The starting design was a 94-residue minibinder modelled against a protostome dynein light chain. It laid four strands across a largely hydrophobic face of the target, reaching a helix on one side and a loop on the other.

Target sequence: MIRDCDMSEEMQKEAVQQAERAVELHTVEKDIAQYIKKQFDKKYSPPWHCIVGQNFGSYVTHESNHFIYFYVGNLAILLFKTG

Starting design: GIDFEGVEPYIFFDEDENYWVVDLFDANGEKIATVRAPELKDLKDEPSAAKVALNTDDKTGRDYLYVVIVVGNKMVIYLVDQDGNIRLVLERSQ

The predicted pose of the binder on its target:
């Protein structure tokens, strides 16, 4: 499910929950991404970026950023904050 | 501005600059932008990903394109707007 993460546990749970809600409400990848971004921009300091696709490759990070890469079903979701 | 519908990425290694490049082609096969990735310098591994994702800014209605590139242990993400401006929005490495 979660492939890579450097977020607090609270933010991780929020990301997964909002992504699950987004896929219940929307089927088009860009609409799913927009939903998640809007929720994070509202709850946390903007700007957030969210990218939804099928696969963004294998990768592991050492850097400290607000970043999570995870799957909901077959959808790959990248969510991160600029900076 | 640039029409991102049907955009396809083509990734190649620039032998002169020693880094990866993604050319973006429209549905007619015409090149609409070139994303150069100096952050991926000297990484000769086969790319794991070279993907695009189209988004729309809800407030302005303008489209923008994320270009996601993964080579070796590095991920870089660029944002391309409809004016052709390109900026790095993420660089992560193992």
């Amino acid at each position: 499910m979660i492939r890579d993460c450097d977020m607090s546990e609270e933010m991780q749970k929020e990301a997964v929950q909002q992504a699950e809600r987004a896929v219940e409400l929307h089927t088009v990848e860009k609409d799913i991404a927009q939903y998640i971004k809007k929720q994070f921009d509202k709850k946390y300091s903007p700007p957030w970026h969210c990218i939804v696709g099928q696969n963004f490759g294998s990768y592991v990070t050492h850097e400290s950023n607000h970043f999570i890469y995870f799957y909901v079903g077959n959808l790959a979701i990248l969510l991160f904050k600029t900076g | 501005g640039i029409d991102f519908e049907g955009v396809e990425p083509y990734i190649f290694f620039d032998e002169d600059e020693n880094y990866w490049v993604v050319d973006l082609f429209d549905a007619n096969g015409e090149k609409i932008a070139t994303v150069r990735a100096p952050e991926l310098k000297d990484l000769k591994d086969e790319p794991s990903a070279a993907k695009v994702a189209l988004n729309t800014d809800d407030k302005t209605g303008r489209d923008y394109l994320y270009v996601v590139i993964v080579v070796g242990n590095k991920m870089v993400i660029y944002l391309v707007d409809q004016d052709g401006n390109i900026r790095l929005v993420l660089e992560r490495s193992q």

The binder's Val68, Met75, Ile77, Val89 and Leu90 covered a patch formed by target Ile51, Phe56, Tyr59, Phe67, Leu78 and Phe80. Its Asn55 and Tyr66 made hydrogen bonds alongside, and its tail lay against the loop around target His62. All structures here were computed, and every verdict on binding came from a prediction rather than an experiment.

## Lys51 and Met75

The first mutant had glutamine in place of the binder's Lys51, which rested on target Phe56, and leucine in place of Met75, which touched target Tyr59, Phe67 and Leu78. Predicted binding was about the same. Gln51 added a hydrogen bond to the backbone of target Asn55, while the shorter Leu75 kept only Phe67. The starting design remained the best design so far.

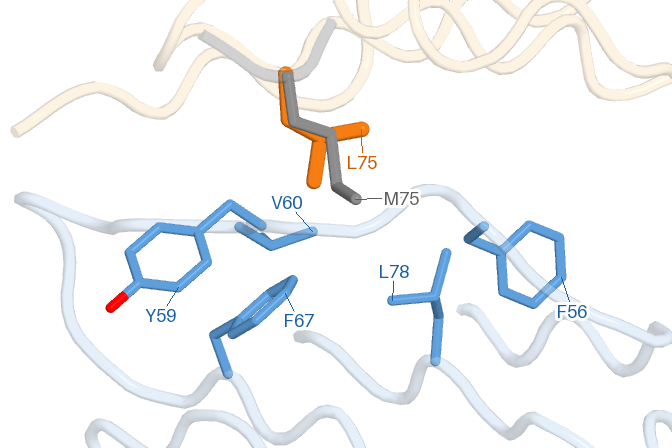
Leucine in place of Met75 near target Tyr59, Phe67 and Leu78, with the old side chain gray, the new one orange and target residues blue. Here and below, any dashes link polar atoms that lie close in one sampled model; the description keeps to bonds found in a majority of the models.

## Lys51 and Arg62

Tyrosine went in place of Lys51, beside target Phe56, and glutamate in place of Arg62, which had no lasting target contact. Computed binding hardly moved. Tyr51 touched target Gly53 as well as Phe56, and Glu62 found no partner. Position 51 appeared to have room for a ring.

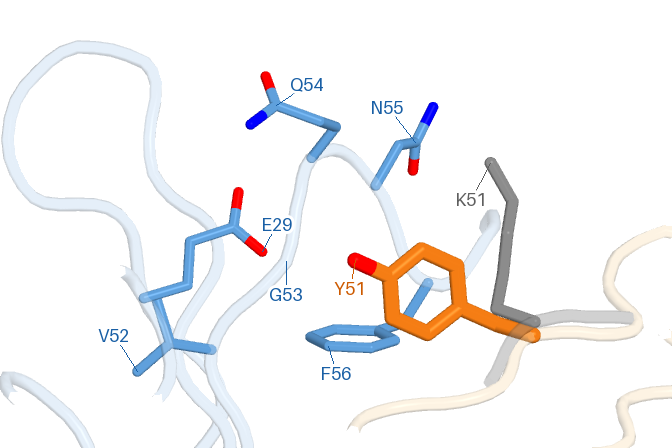
Tyrosine in place of Lys51 near target Gly53 and Phe56.

## Ala33 and Asn55

This mutant had glutamine in place of the binder's Ala33, which made no regular contact, and glycine in place of Asn55, which hydrogen-bonded to the backbone of target Cys50. Predicted binding was little changed. The mutant's placement was uncertain, however, so this was poor evidence that the bond was dispensable.

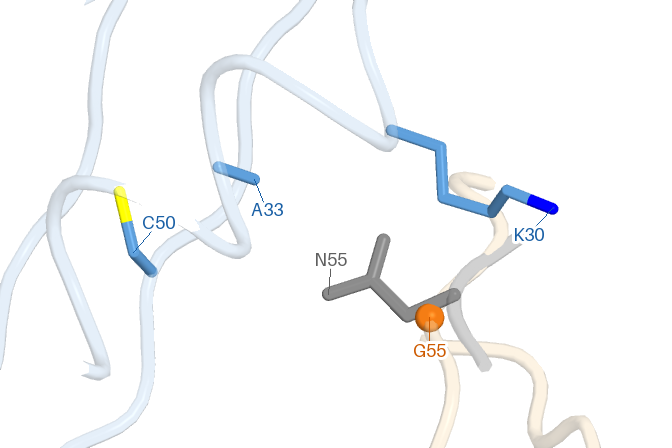
Glycine in place of Asn55 near target Cys50.

## Leu54 and Tyr66

Methionine was put in place of Leu54, which grazed target Lys30, and arginine in place of Tyr66, which hydrogen-bonded to target His49 and lay against it and Ile51. Computed binding went down, and no reliable arrangement emerged. Arginine may have been a poor substitute for a ring that supplied both flat packing and a hydroxyl.

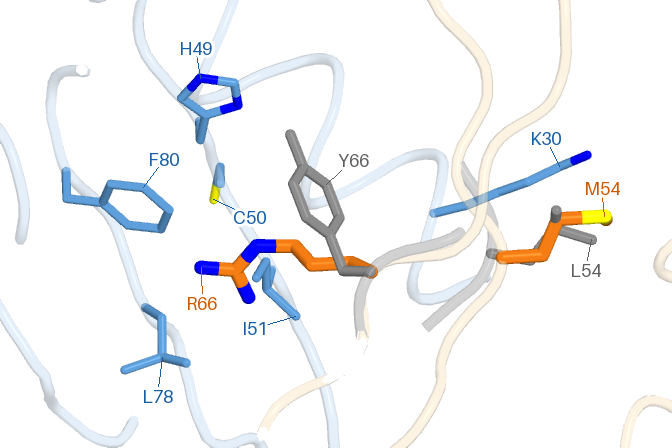
Arginine in place of Tyr66 and methionine in place of Leu54, overlaid on the earlier pose near target Lys30, His49 and Ile51.

## Ala53 and Leu90

Next came threonine in place of Ala53, lightly touching target Ile51 and Val52, and arginine in place of Leu90, seated on target Phe67 and Phe80. The pair was predicted to impair binding. The complex could not be modelled with confidence, but burying a charge against two phenylalanines was a plausible cost.

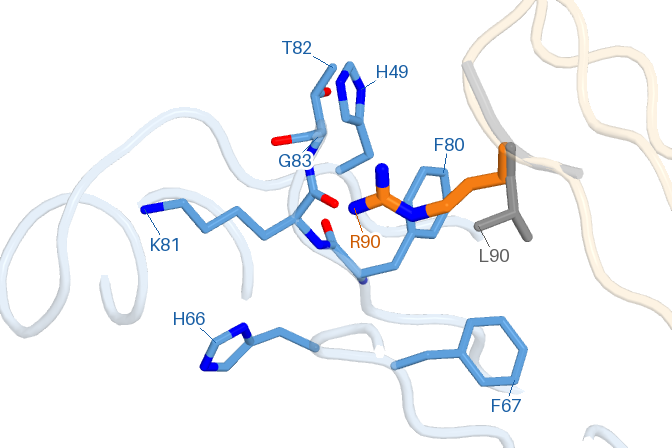
Arginine in place of Leu90, overlaid on the earlier pose near target Phe67 and Phe80.

## Tyr66 and Met75

Valine stood in place of Tyr66, the partner of target His49 and Ile51, and phenylalanine in place of Met75, which met target Tyr59, Phe67 and Leu78. Predicted binding was weaker, with no dependable model of the interface. This second setback without Tyr66 suggested that its ring mattered, though neither mutant changed it alone.

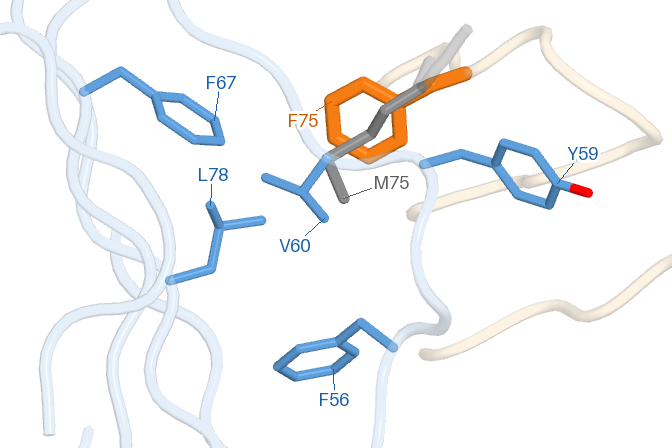
Phenylalanine in place of Met75 near target Tyr59, Phe67 and Leu78.

## Leu79 and Leu90

The mutations were serine in place of Leu79, which brushed target His49, and methionine in place of Leu90, on target Phe67 and Phe80. Computed binding held level. Ser79 made no lasting contact, while Met90 kept both rings, presumably because one flexible hydrophobic chain could do the work of another.

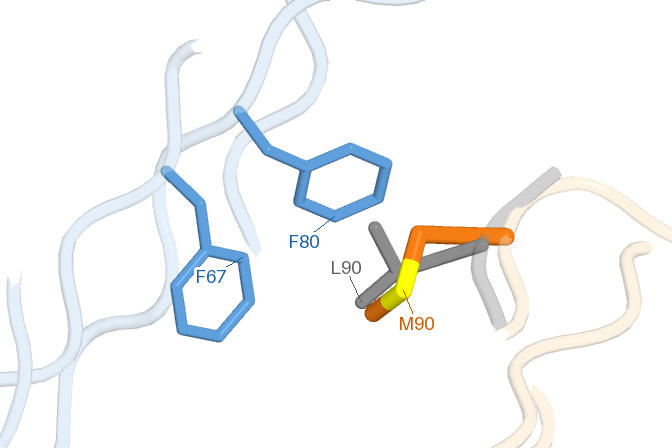
Methionine in place of Leu90 near target Phe67 and Phe80.

## Met75 and Ser93

Glutamine was introduced in place of Met75, on the target's hydrophobic patch, and threonine in place of Ser93, which skimmed target Tyr59 through Glu63. There was no clear change in predicted binding. Gln75 left the patch for target Ser58, and Thr93 stayed peripheral. Despite its several contacts, Met75 seemed replaceable.

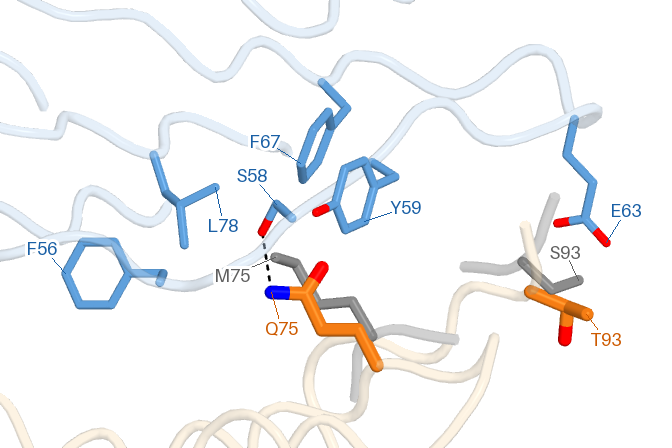
Glutamine in place of Met75 and threonine in place of Ser93 near target Ser58, Tyr59 and Glu63.

## Lys51 and Met75 again

This mutant combined glutamate in place of Lys51, on target Phe56, with phenylalanine in place of Met75, on target Tyr59, Phe67 and Leu78. Computed binding stayed much as it was. Glu51 lost its contact, and Phe75 only grazed target Thr61. Since Phe75 was tolerated here, losing Tyr66 became the likelier cause of the earlier decline with Val66 and Phe75.

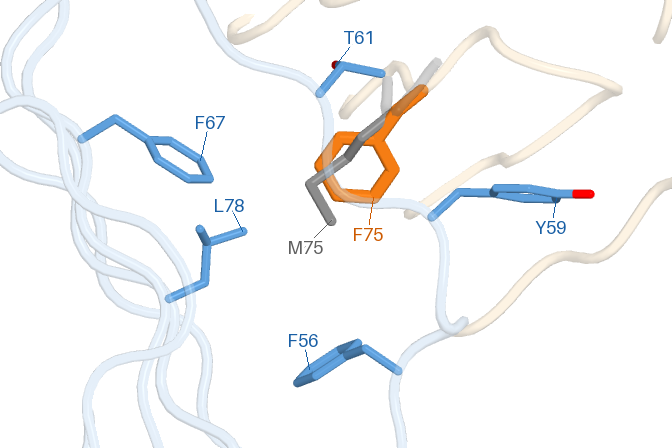
Phenylalanine in place of Met75 near target Tyr59, Thr61 and Phe67.

## Tyr66 and Arg92

Serine went in place of Tyr66, against target His49 and Ile51, and glutamate in place of Arg92. The arginine had formed a salt bridge with target Asp6, hydrogen-bonded to Tyr59, Thr61 and the Glu63 backbone, and touched Phe67. Predicted binding was weaker and the binder's position unresolved. With Tyr66 gone again, Glu92 could not be judged separately.

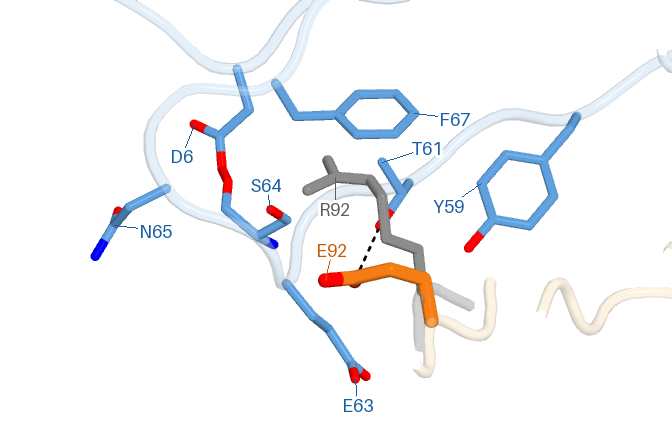
Glutamate in place of Arg92 near target Asp6, Tyr59, Thr61 and Glu63.

## Leu54 and Arg92

Isoleucine was put in place of Leu54, at the fringe of target Lys30, and aspartate in place of Arg92, with its network around target Asp6, Tyr59 and Thr61. Computed binding went up sharply, making this the best design so far. Ile54 still only grazed Lys30. Asp92 kept just a hydrogen bond to Tyr59, and the binder's Gln94 gained one to the backbone of target Val60. The shorter side chain may have let the tail settle, although the contacts hardly explained so large a gain.

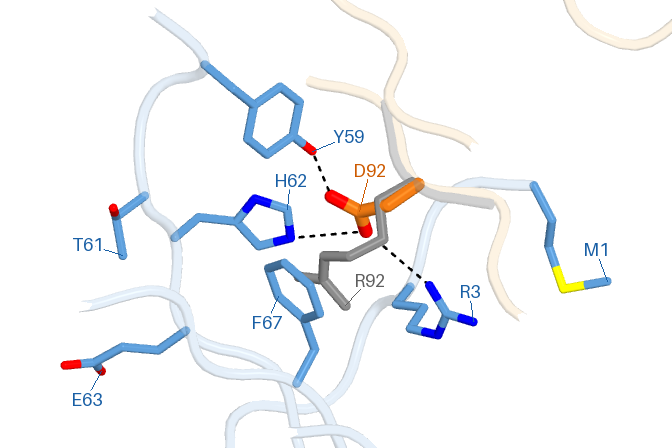
Aspartate in place of Arg92 near target Tyr59, Thr61 and Glu63.

## Ser48 and Asp92

The design carrying Ile54 and Asp92 received alanine in place of Ser48, which brushed target Gly57 and Ser58, and arginine in place of Asp92, bonded to target Tyr59. Predicted binding was far weaker. Ala48 lost touch with the target, while Arg92 formed a salt bridge with target Asp4 and met Thr61 and Phe67, without the Tyr59 bond. Because Ile54 remained, this pointed to Asp92 as the main source of the preceding gain, though Ala48 clouded the comparison.

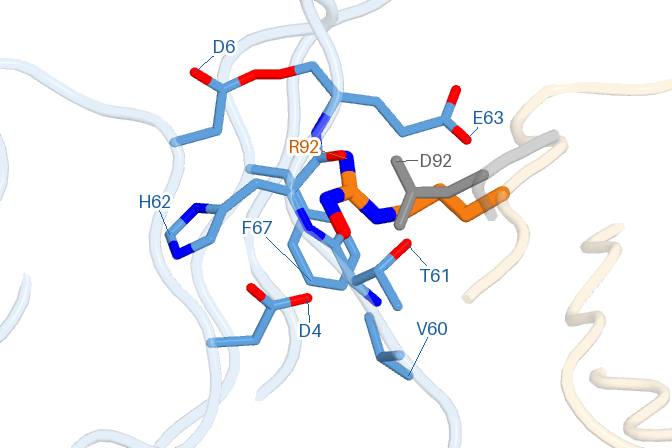
Arginine in place of Asp92 near target Asp4, Thr61 and Phe67.

## Val89 and Asp92

This mutant had proline in place of Val89, which lay on target Phe80, and valine in place of Asp92, the partner of target Tyr59. Computed binding went down. Pro89 left Phe80, Val92 merely grazed target Thr61 and Glu63, and the binder's Met75 and Leu90 lost target Phe67. Proline could have distorted the strand, and valine's side chain could not accept a hydrogen bond.

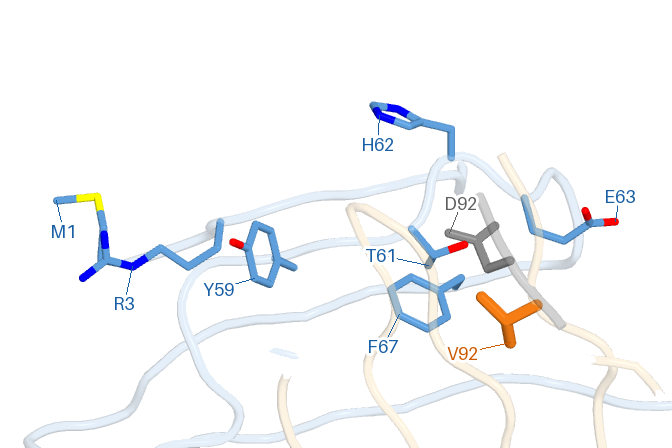
Valine in place of Asp92 near target Tyr59, Thr61 and Glu63.

## Ile54 and Gln94

Serine stood in place of Ile54, just touching target Lys30, and methionine in place of Gln94, which met target Tyr59 and His62 and bonded to the Val60 backbone. These mutations were predicted to impair binding. Ser54 still brushed Lys30, Met94 touched only Val60, and the binder's Asn55 lost its bond to target Cys50. Loosening at either site could have been responsible.

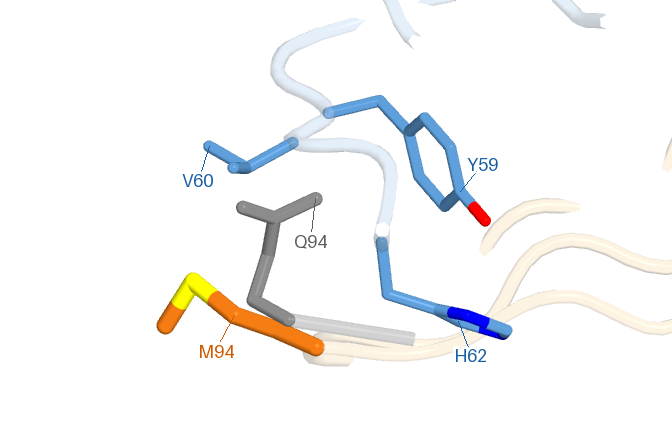
Methionine in place of Gln94 near target Tyr59, Val60 and His62.

## Thr56 and Leu90

Isoleucine went in place of Thr56, whose backbone bonded to target Gln34, and phenylalanine in place of Leu90, on target Phe67 and Phe80. Predicted binding was stronger, and the mutant became the best design so far. Ile56 kept the bond and leaned on target Lys30, while Phe90 reached Tyr59 as well as both phenylalanines. The binder's Asn73 took over from Gln94 in bonding to target Val60. Fuller hydrophobic coverage probably helped, at either position or both.

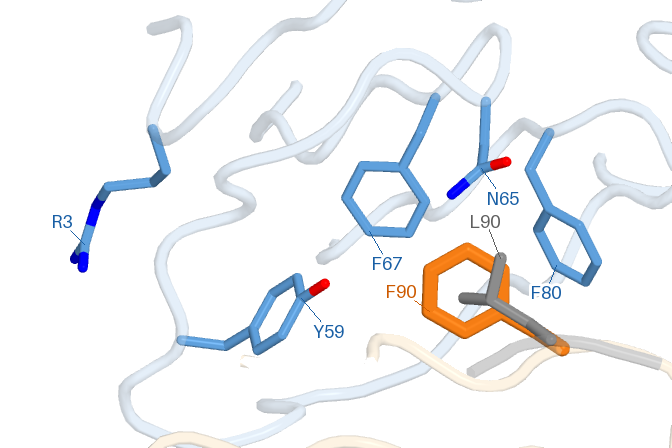
Phenylalanine in place of Leu90 near target Tyr59, Phe67 and Phe80.

## Asp81 and Ser93

Onto that design came threonine in place of Asp81 and histidine in place of Ser93, neither of which had a persistent target contact. Computed binding went up, and both mutations joined the best design so far. Thr81 stayed out of the interface, but His93 rested against target Glu63 and made a backbone hydrogen bond to it. This attachment of the tail was the likelier contributor, though it was not tested alone.

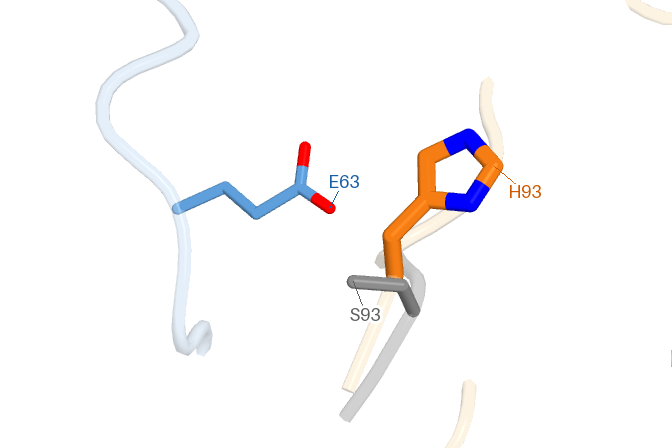
Histidine in place of Ser93 beside target Glu63.

## Ile56 and Asp58

Leucine was put in place of Ile56, which now lay on target Lys30 and Gln34, and also in place of Asp58, which touched target Lys38 near the like-charged Asp41. Predicted binding was weaker. Leu56 made only a backbone bond to Gln34, Leu58 shifted onto Gln34, and the binder's Asp63 lost a salt bridge to Lys30. Relieving the repulsion apparently did not make up for a looser hold on the helix lysines.

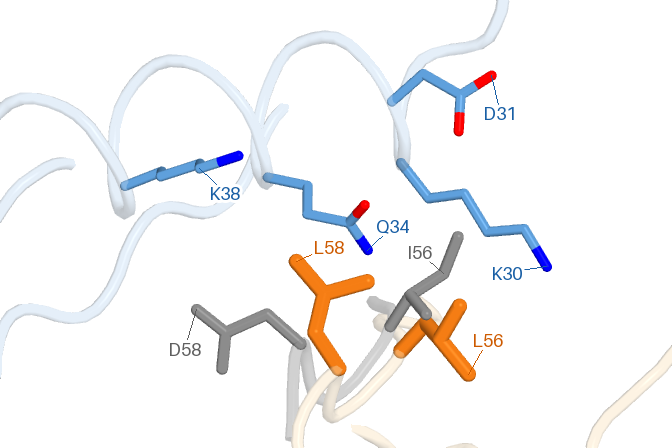
Leucines in place of Ile56 and Asp58 near target Lys30, Gln34 and Lys38.

## Glu5 and Lys51

This mutant had methionine in place of Glu5, which formed a salt bridge with target Lys30, and phenylalanine in place of Lys51, on target Phe56. Computed binding fell steeply, leaving no trustworthy pose. Position 51 had accepted tyrosine in the starting design, so the lost salt bridge was the stronger suspect, though unproven.

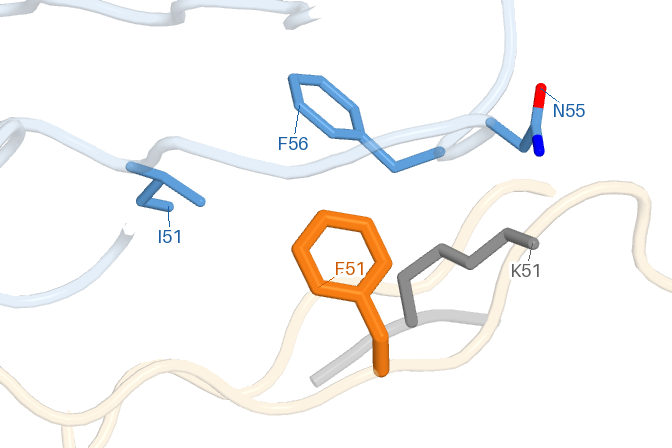
Phenylalanine in place of Lys51 near target Asn55 and Phe56.

## What the predictions favored

The best design overall carried Ile54, Ile56, Thr81, Phe90, Asp92 and His93. Its interface was modelled confidently, and its predicted binding was far stronger than at the start.

Final design: GIDFEGVEPYIFFDEDENYWVVDLFDANGEKIATVRAPELKDLKDEPSAAKVAINIDDKTGRDYLYVVIVVGNKMVIYLVTQDGNIRLVFEDHQ

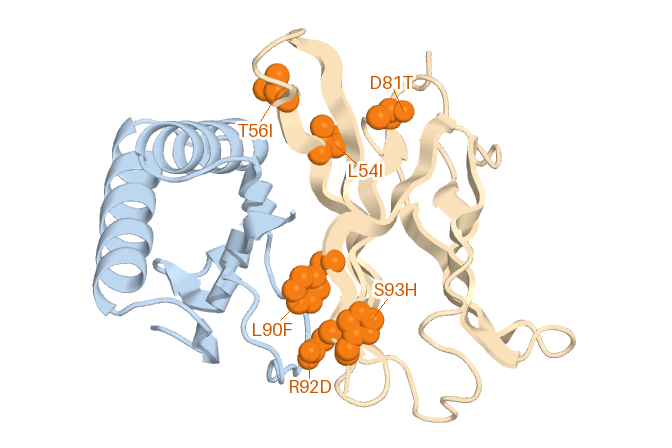
The whole final complex, with the target pale blue, the binder pale orange and side chains differing from the start shown as orange spheres.

With every mutation made as one of a pair, the individual preferences were inferences. The predictions favored hydrophobic binder residues at 68, 77, 89 and 90 over the target's nonpolar patch, with Phe90 spanning target Tyr59, Phe67 and Phe80, and Tyr66 against target His49 and Ile51. At the target's loop, they favored a short hydrogen-bond acceptor, Asp92, for Tyr59, followed by His93 against Glu63 and Gln94 against His62. At the helix, they favored isoleucines at 54 and 56, with acidic residues at 5, 58 and 63 facing target Lys30 and Lys38.

Binder positions 51 and 75 were tolerant in the starting design. The changes to avoid, on these predictions, were removing Tyr66, placing arginine at 90 or 92, putting proline at 89, and trading the acids near the helix for hydrophobic side chains.